Editing an antibody against a Frankia gtarii peptidase inhibitor

The target was a peptidase inhibitor family I36 protein from Frankia gtarii, possibly a single domain of it.

Target sequence: PAPGFSTAPTKSGRNDGGGSATHLDGVCNLYSTGDGDLCLWYFQKYWGSHADFYVSDNNLNNNTFSSLGIGQGSQVGNNAESAWNYDQHLTARVYTGVNSTGTWGTISPSSGGDFTSTFINNVESFIWT

Starting antibody Fv, with its heavy (H:) and light (L:) chains each numbered sequentially: VH: EVKLEESGGGLVQPGGSMKLSCAASGFPLGDYDMDWVRQSPEKGLEWVAEIKIKLQNYATNYAESVKGRFTISRDDSRSVVYLQMNNLKPEDTGIYYCTGMLIPYWGQGTTLTVSS VL: DIVLTQSPASLAVSLGQRATISCRASESVKEDSYNYLNWFQQKAGQPPKFLIYAGSKLLSGVPARFSGSGSGTDFSLIIHPVEEDDTAVYFCQQYYTTEITFGGGTKLEIK

A model of the two together, with the target as the first chain:
């Protein structure tokens, strides 16, 4: 098998939620432990720039899309149109408001797709559940 | 320092085969849907084929004019996209470019000439 | 396939003036307020260079004298003021359908 995984980051809470720093390394990771990032894309269909998140993020307005592509440098909050949950165990719960407020929806392990009406360009935070 | 570099073009007789390569550097190729587009004086720019990312099971789509004859593929670990072209026709002649959906880079192109 | 018809096929514009290039789609390329239309510039001997996406949005690094307008089926690329470096062929591209198509090109020359 090809090497496709790195070791997981140091075990800290997946829901540290509020720190100013994020785990944006520009790569959508799936680690050998089965832990993986939530990745968000600027366009539907996983097009354009993306941002990756290992730890929950209570304010996506503080983050920018970092990968190559149109949308690079734009604020992630309210600008994501598709997502994929690379984590094999945890569900990502996405919210329309910061700090886990507003309407929410879920992205099951190893799943994703285009955001639709309530969430397209309207996600501002997420937690792991 | 993003770079897309096509190679493998040349002169081939009608009915022949050729395989083009597109080497990507400076970005992780596997994160992007990739396309081949060709250009000729007669037809201008023509989309040829697309291959989607792993999340979409590497799904492929082809222009009607090449369906059944061309196969697009990718090897993300080597950062390369391929175009296998079989049963080539004179109308396949042109410059072949590698590009990605909504990324701002095209390669320099490789020229295919299908002639007796 | 969605056919993109560009007009004019060529134009010559004086330095400093306005160039307007039209692209008309045989079917709408708009969905949910998003126009699936790009503009590219191609100088002789070079690959196409990406200028505008979503009908009107400039890529980073493209001079502000380029702009795009229109929606649905009718789109325009506008260059004002035209500079010497703008001599090129300009193409529109739609990516609304799986079968991506391009316009036939418009050649711009500076008088």
């Amino acid at each position: 098998p090809a090497p496709g995984f790195s070791t997981a980051p140091t075990k800290s809470g997946r829901n540290d939620g509020g720190g100013s720093a994020t785990h944006l390394d520009g790569v959508c990771n799936l680690y050998s432990t089965g832990d993986g990032d939530l990745c968000l894309w600027y366009f539907q269909k996983y097009w354009g720039s993306h941002a990756d998140f290992y730890v929950s993020d209570n304010n996506l307005n503080n983050n920018t899309f970092s990968s190559l592509g149109i949308g690079q440098g734009s604020q992630v909050g309210n600008n994501a149109e598709s997502a994929w949950n690379y984590d094999q165990h945890l569900t990502a719960r996405v919210y329309t408001g910061v700090n886990s407020t507003g309407t929410w929806g879920t992205i099951s392990p190893s799943s994703g797709g285009d955001f639709t009406s309530t969430f397209i360009n309207n996600v501002e935070s997420f937690i792991w559940t | 320092e993003v770079k897309l570099e096509e190679s493998g073009g040349g002169l081939v007789q009608p009915g022949g085969s050729m395989k083009l390569s597109c080497a990507a550097s400076g970005f992780p190729l596997g994160d992007y849907d990739m396309d081949w587009v060709r250009q000729s004086p007669e037809k201008g720019l023509e989309w040829v084929a697309e291959i989607k990312i792993k999340l979409q099971n590497y799904a492929t789509n082809y222009a009607e004019s090449v369906k059944g004859r061309f196969t697009i593929s990718r090897d993300d670990s080597r950062s390369v996209v391929y175009l296998q072209m079989n049963n080539l026709k004179p109308e396949d002649t042109g410059i072949y470019y590698c590009t990605g959906m909504l990324i701002p880079y095209w390669g320099q192109g490789t020229t295919l000439t299908v002639s007796s | 396939d969605i056919v993109l018809t560009q007009s004019p096929a060529s134009l010559a514009v004086s330095l400093g003036q306005r160039a307007t290039i039209s692209c008309r789609a045989s079917e709408s390329v708009k969905e949910d307020s998003y126009n699936y239309l790009n503009w590219f510039q191609q100088k002789a001997g070079q690959p196409p260079k990406f200028l505008i996406y979503a009908g009107s949005k400039l890529l980073s690094g493209v001079p502000a004298r380029f702009s795009g307008s229109g929606s649905g089926t009718d789109f325009s690329l506008i260059i004002h003021p035209v500079e010497e470096d703008d001599t090129a062929v300009y193409f529109c591209q739609q990516y609304y359908t799986t079968e991506i198509t391009f316009g036939g090109g418009t050649k711009l020359e500076i008088k």

All structures and binding outcomes described here were predicted by a model, and none was measured.

The first mutant, H:p.Asp33Leu, was far less likely to bind than the starting design, by the model. H:Asp33, in CDR-H1, had made a hydrogen bond to the target's Trp47. With leucine there, the model could not place the antibody with confidence. Leucine is close to aspartate in size but cannot hydrogen-bond through its side chain, which suggested that this position needed polarity. The starting design remained the current lead.

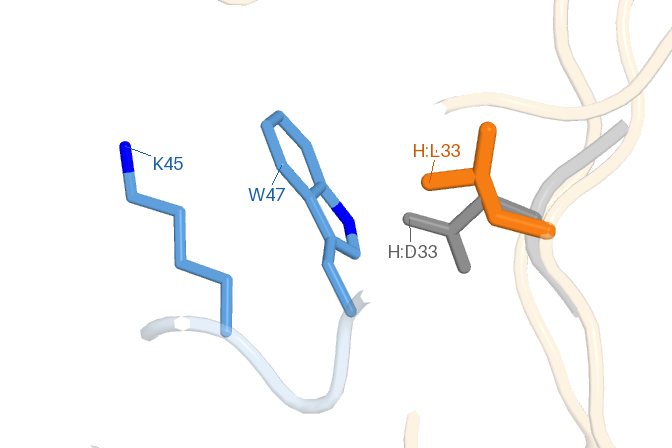
H:p.Asp33Leu beside target Lys45 and Trp47, with the old side chain in gray, the new one in orange and target residues in blue. These views use one predicted model apiece and draw its polar contacts as dashes; the text follows the consensus of the predictions, so the two can differ.

H:p.Met101Arg + L:p.Leu37Met came out about level with the current lead by the score. In CDR-H3, arginine rested against target Trp47 as methionine had, plausibly because both have a long, flexible stem that can lie along an aromatic ring. Position L:37, in CDR-L1, made no lasting contact with the target as either residue. The pair was tolerated but was not kept.

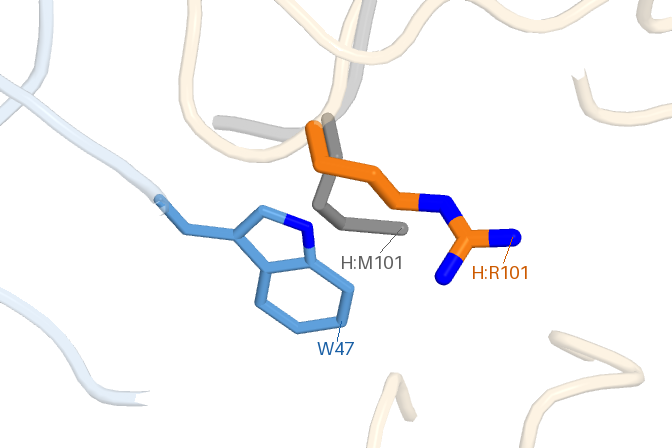
H:p.Met101Arg next to target Trp47.

With L:p.Tyr53Arg, the design became far inferior by the score. L:Tyr53 belonged to the framework, yet it had packed against target Phe43 and Ile70. The arginine mutant had no reliable docked structure. A likely reading is that these two hydrophobic loop residues suited a broad ring much better than a flexible, charged side chain. The edit was discarded.

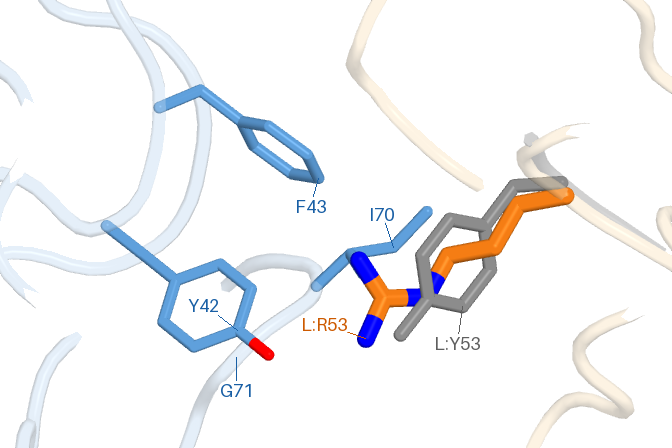
L:p.Tyr53Arg, overlaid on the earlier design's pose, with target Tyr42, Phe43, Ile70 and Gly71.

By the model, H:p.Asp33Asn was less likely to bind than the current lead. The hydrogen bond from H:Asp33 to target Trp47 gave way to a glancing contact. Asparagine keeps nearly the same shape but replaces the charged carboxylate with a neutral amide, a weaker hydrogen-bond acceptor. Together with the larger loss for leucine, this implied that polarity alone was not enough and that the carboxylate itself mattered. Aspartate stayed.

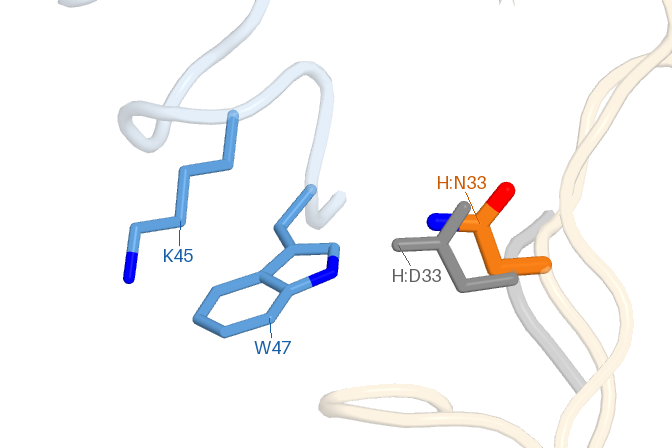
H:p.Asp33Asn with target Lys45 and Trp47.

H:p.Leu102Val was inferior by the score. H:Leu102, in CDR-H3, had nestled against target Phe43, Trp47 and Ile70, and its backbone had formed a hydrogen bond with that of Ile70. The valine mutant could not be positioned with any certainty. Valine is shorter and branches right beside the backbone, so it may have lacked the reach or disturbed the loop's shape. It was not adopted.

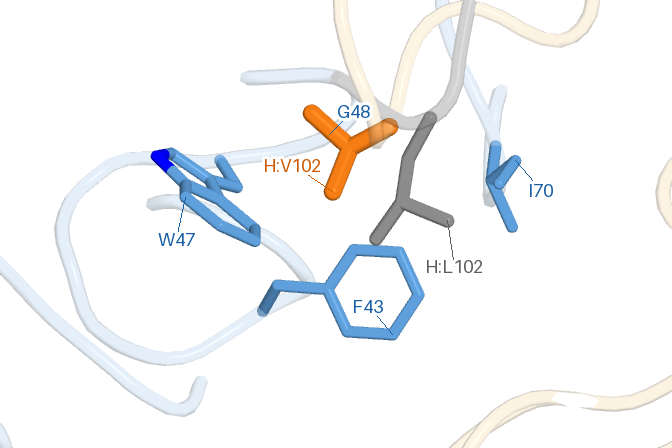
H:p.Leu102Val among target Phe43, Trp47, Gly48 and Ile70.

The model rated L:p.Tyr95Ser far less likely to bind. L:Tyr95, in CDR-L3, had leaned on target Trp47, and without it no dependable complex emerged. Serine retains a hydroxyl but gives up the whole ring, so the loss of aromatic packing was the probable cause. The current lead was unchanged.

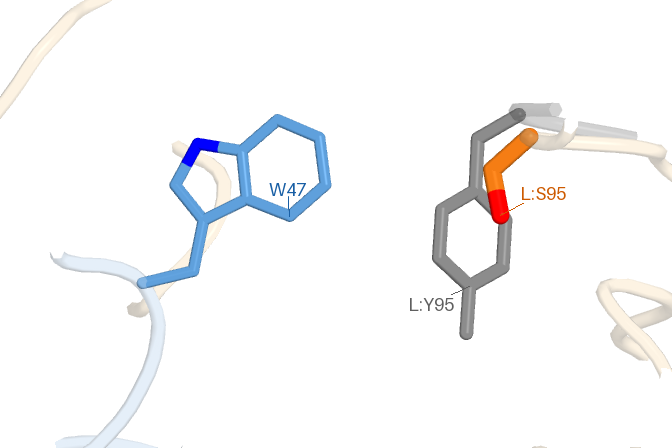
L:p.Tyr95Ser, superimposed on the earlier design's pose, beside target Trp47.

For L:p.Tyr34Phe + L:p.Tyr95Ser, the result was a design far inferior by the score. L:Tyr34, in CDR-L1, had packed on target Phe43, and L:Tyr95 on target Trp47, but the double mutant's placement was too uncertain to read contacts from. Since the serine edit had caused a large drop by itself, this said little about removing the hydroxyl at L:34. Neither edit was retained.

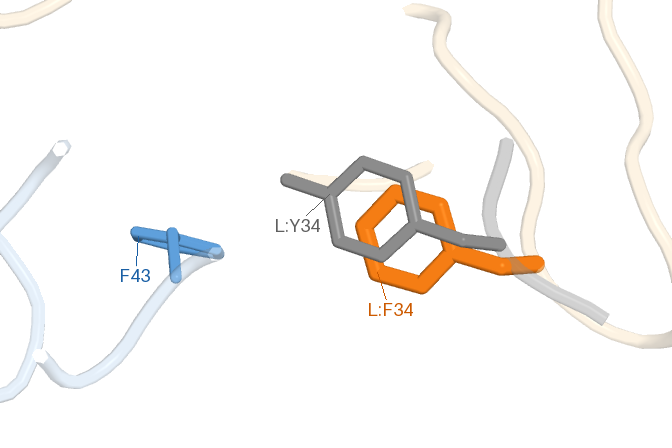
L:p.Tyr34Phe, laid over the earlier design's pose, with target Phe43.

H:p.Leu102Glu + L:p.Asp32Asn was more likely to bind, by the model, and became the current lead. H:Glu102 gave up leucine's packing on target Phe43 and Ile70 but kept the contact with Trp47 and the backbone hydrogen bond to Ile70. It also touched target Gly48 and hydrogen-bonded to its backbone. Glutamate may have fitted because its stem could lie on the tryptophan while its tip reached a polar partner. In CDR-L1, neither L:Asp32 nor L:Asn32 touched the target consistently, although the swap removed a negative charge. Because the edits came together, the gain could not be assigned to either.

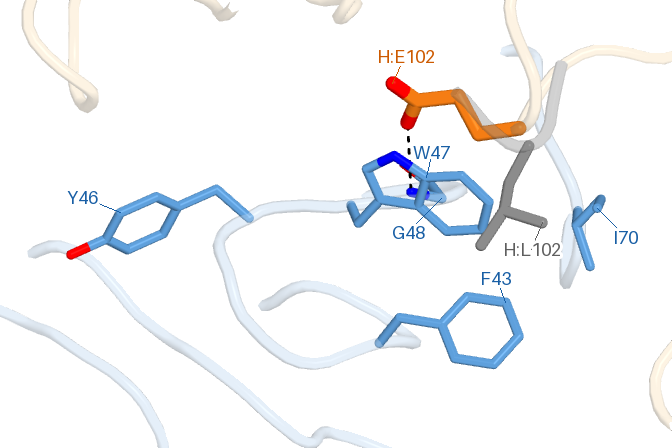
H:p.Leu102Glu with target Phe43, Tyr46, Trp47, Gly48 and Ile70.

H:p.Tyr105Trp proved far inferior to the new lead by the score. At this CDR-H3 position, tryptophan packed on target Leu68 just as tyrosine had, so the contacts did not explain the drop. The larger ring system may have been hard to accommodate. Tyrosine was kept.

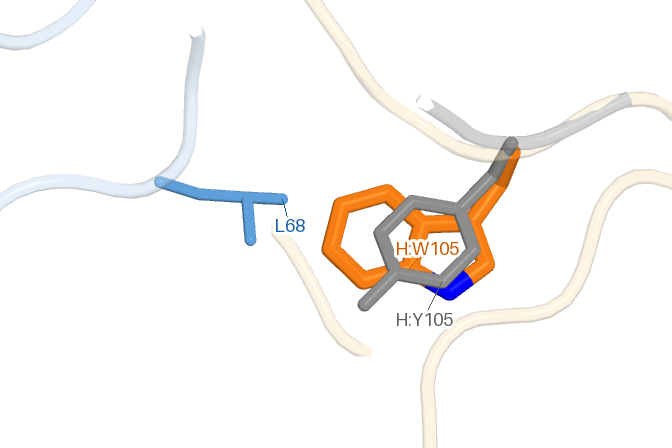
H:p.Tyr105Trp next to target Leu68.

After H:p.Leu55Phe, the antibody was far less likely to bind, by the model. In the current lead, this CDR-H2 leucine sat against target Trp41, Tyr46 and Trp84. Phenylalanine left the model without a trustworthy pose. A ring might seem a natural partner for three aromatic residues, but the space between them probably suited a compact aliphatic side chain better. The edit was dropped.

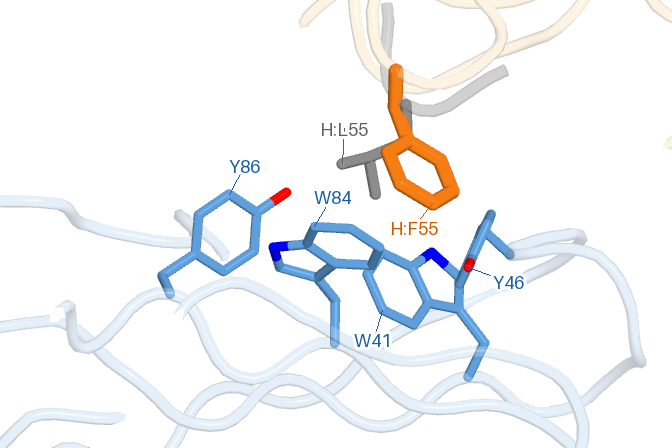
H:p.Leu55Phe, overlaid on the earlier design's pose, with target Trp41, Tyr46, Trp84 and Tyr86.

The score ranked H:p.Glu102Tyr as far inferior to the current lead. Tyrosine packed on target Phe43, Trp47, Gly48 and Ile70 and preserved the backbone bond to Ile70, but the hydrogen bond to Gly48 was gone. Elsewhere, L:Tyr36 gained a hydrogen bond to target Gln44, while H:Leu55 lost touch with target Trp41. Broader packing evidently did not compensate. Considering valine and leucine too, the site seemed to prefer a medium-length side chain, perhaps best with an acceptor at its tip. Glutamate remained.

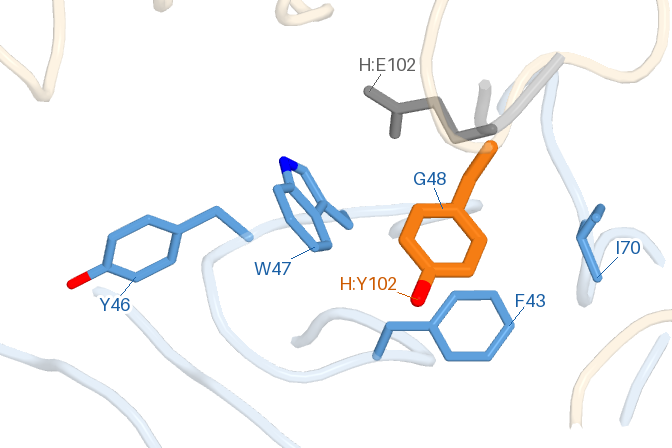
H:p.Glu102Tyr among target Phe43, Tyr46, Trp47, Gly48 and Ile70.

H:p.Tyr32His was about as likely to bind as the current lead, by the model. H:Tyr32, in CDR-H1, had packed on target Leu68 and hydrogen-bonded to its backbone, whereas the smaller histidine only brushed Leu68 and Gly69. H:Glu102 lost its packing on target Gly48 and its backbone bond to Ile70, and H:Ile103 lost contact with Leu68. Meanwhile, L:Tyr34 reached target Glu81 and L:Tyr36 hydrogen-bonded to Gln44. The light-chain gains may have offset the heavy-chain losses. The edit was not carried forward.

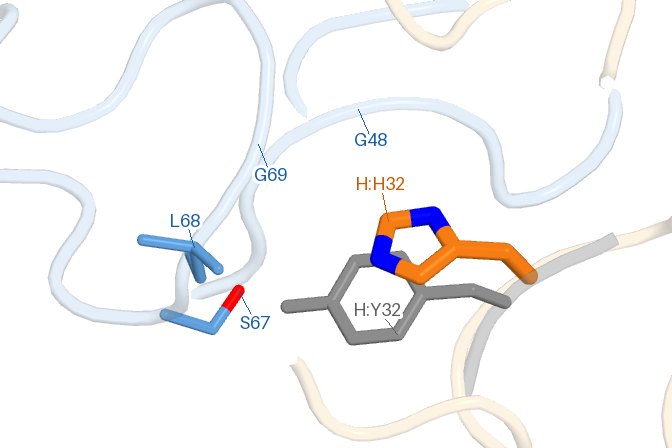
H:p.Tyr32His with target Gly48, Ser67, Leu68 and Gly69.

L:p.Tyr34Arg was superior by the score and took over as the current lead. Tyrosine had simply packed on target Phe43. Arginine kept that contact, added packing on Tyr42 and Glu81, formed a salt bridge with Glu81, and hydrogen-bonded to Asn79, Asn121 and the backbone of Tyr42. Its positively charged tip can donate several hydrogen bonds at once, which probably suited this acidic, polar patch. Nearby, L:Asn32 now touched target Ile120, and L:Tyr36 packed on Phe43 and hydrogen-bonded to Glu81. These gains apparently outweighed the lost packing of H:Asp31 on target His50, H:Leu55 on Trp41 and H:Glu102 on Gly48.

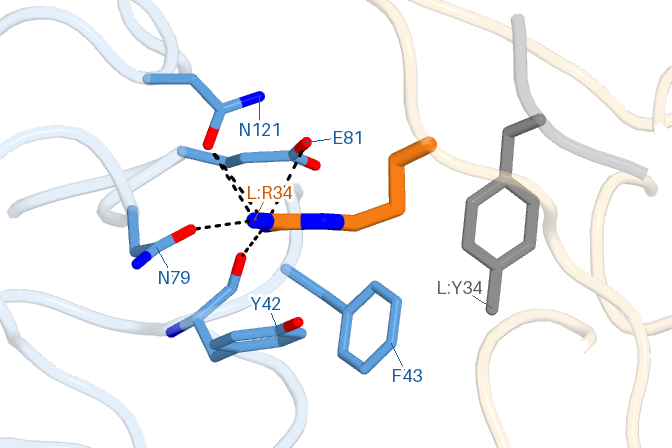
L:p.Tyr34Arg with target Tyr42, Phe43, Asn79, Glu81 and Asn121.

By the model, H:p.Tyr105Gln was more likely to bind, so it became the current lead. Tyrosine had packed on target Leu68, but glutamine had no persistent contact with the target, and the framework residue H:Val2 came to rest on Leu68. L:Phe50 lost its contact with target Ile70, and L:Tyr53 lost its packing on Tyr42 and its hydrogen bond to the Gly71 backbone. These changes offered no clear explanation for the gain. Given the large drop with tryptophan, one possibility is that less bulk here let the neighboring residues settle better around Leu68.

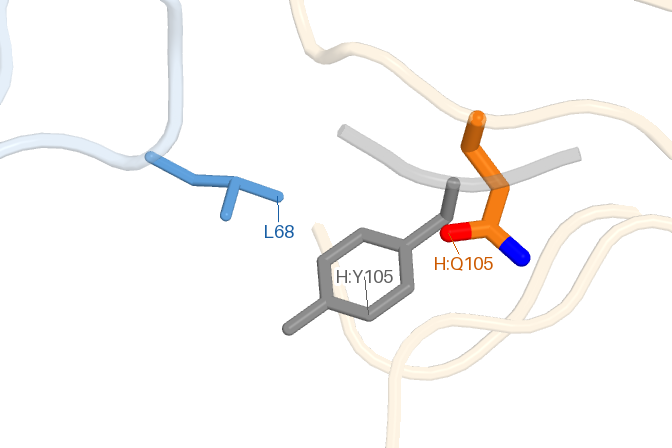
H:p.Tyr105Gln near target Leu68.

The best design overall carried H:p.Leu102Glu + H:p.Tyr105Gln + L:p.Asp32Asn + L:p.Tyr34Arg. It was far superior to the starting design by the score, and its interface was predicted with confidence.

Final sequence: VH: EVKLEESGGGLVQPGGSMKLSCAASGFPLGDYDMDWVRQSPEKGLEWVAEIKIKLQNYATNYAESVKGRFTISRDDSRSVVYLQMNNLKPEDTGIYYCTGMEIPQWGQGTTLTVSS VL: DIVLTQSPASLAVSLGQRATISCRASESVKENSRNYLNWFQQKAGQPPKFLIYAGSKLLSGVPARFSGSGSGTDFSLIIHPVEEDDTAVYFCQQYYTTEITFGGGTKLEIK

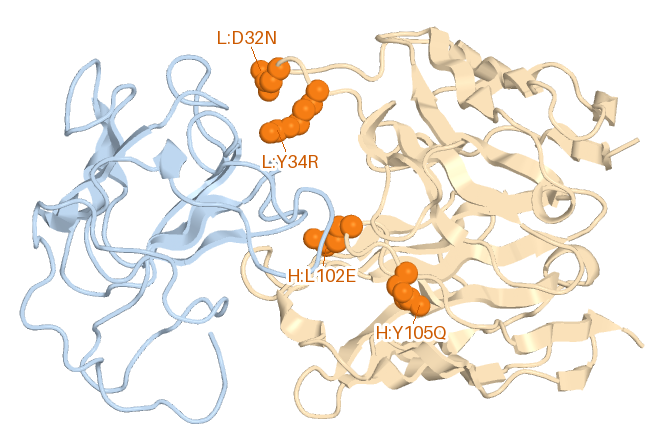
The whole final complex, with the target in pale blue, the antibody in pale orange and the side chains that differ from the start as orange spheres.

The predictions favored a binder that surrounded target Trp47, with aspartate at H:33 for a hydrogen bond, an aromatic ring at L:95, and a long side chain at H:101. At H:102 they favored glutamate, introduced alongside L:Asn32, which lay on Trp47 and bonded to the target backbone at Gly48 and Ile70. Target Ile70 was well served by tyrosine at L:53, and the cluster of Trp41, Tyr46 and Trp84 by leucine at H:55. The polar patch of Asn79, Glu81 and Asn121 was best matched by arginine at L:34. Target Leu68 was covered by H:Val2, H:Phe27, H:Tyr32 and H:Ile103, with glutamine preferred to a ring at H:105.

The changes to avoid, according to the model, were removing the carboxylate at H:33, replacing the rings at L:53 and L:95 with arginine and serine respectively, shortening H:102 to valine, and placing large aromatic side chains at H:55, H:102 or H:105. Well-placed polar contacts, with the key packing left intact, did more for predicted binding than added bulk.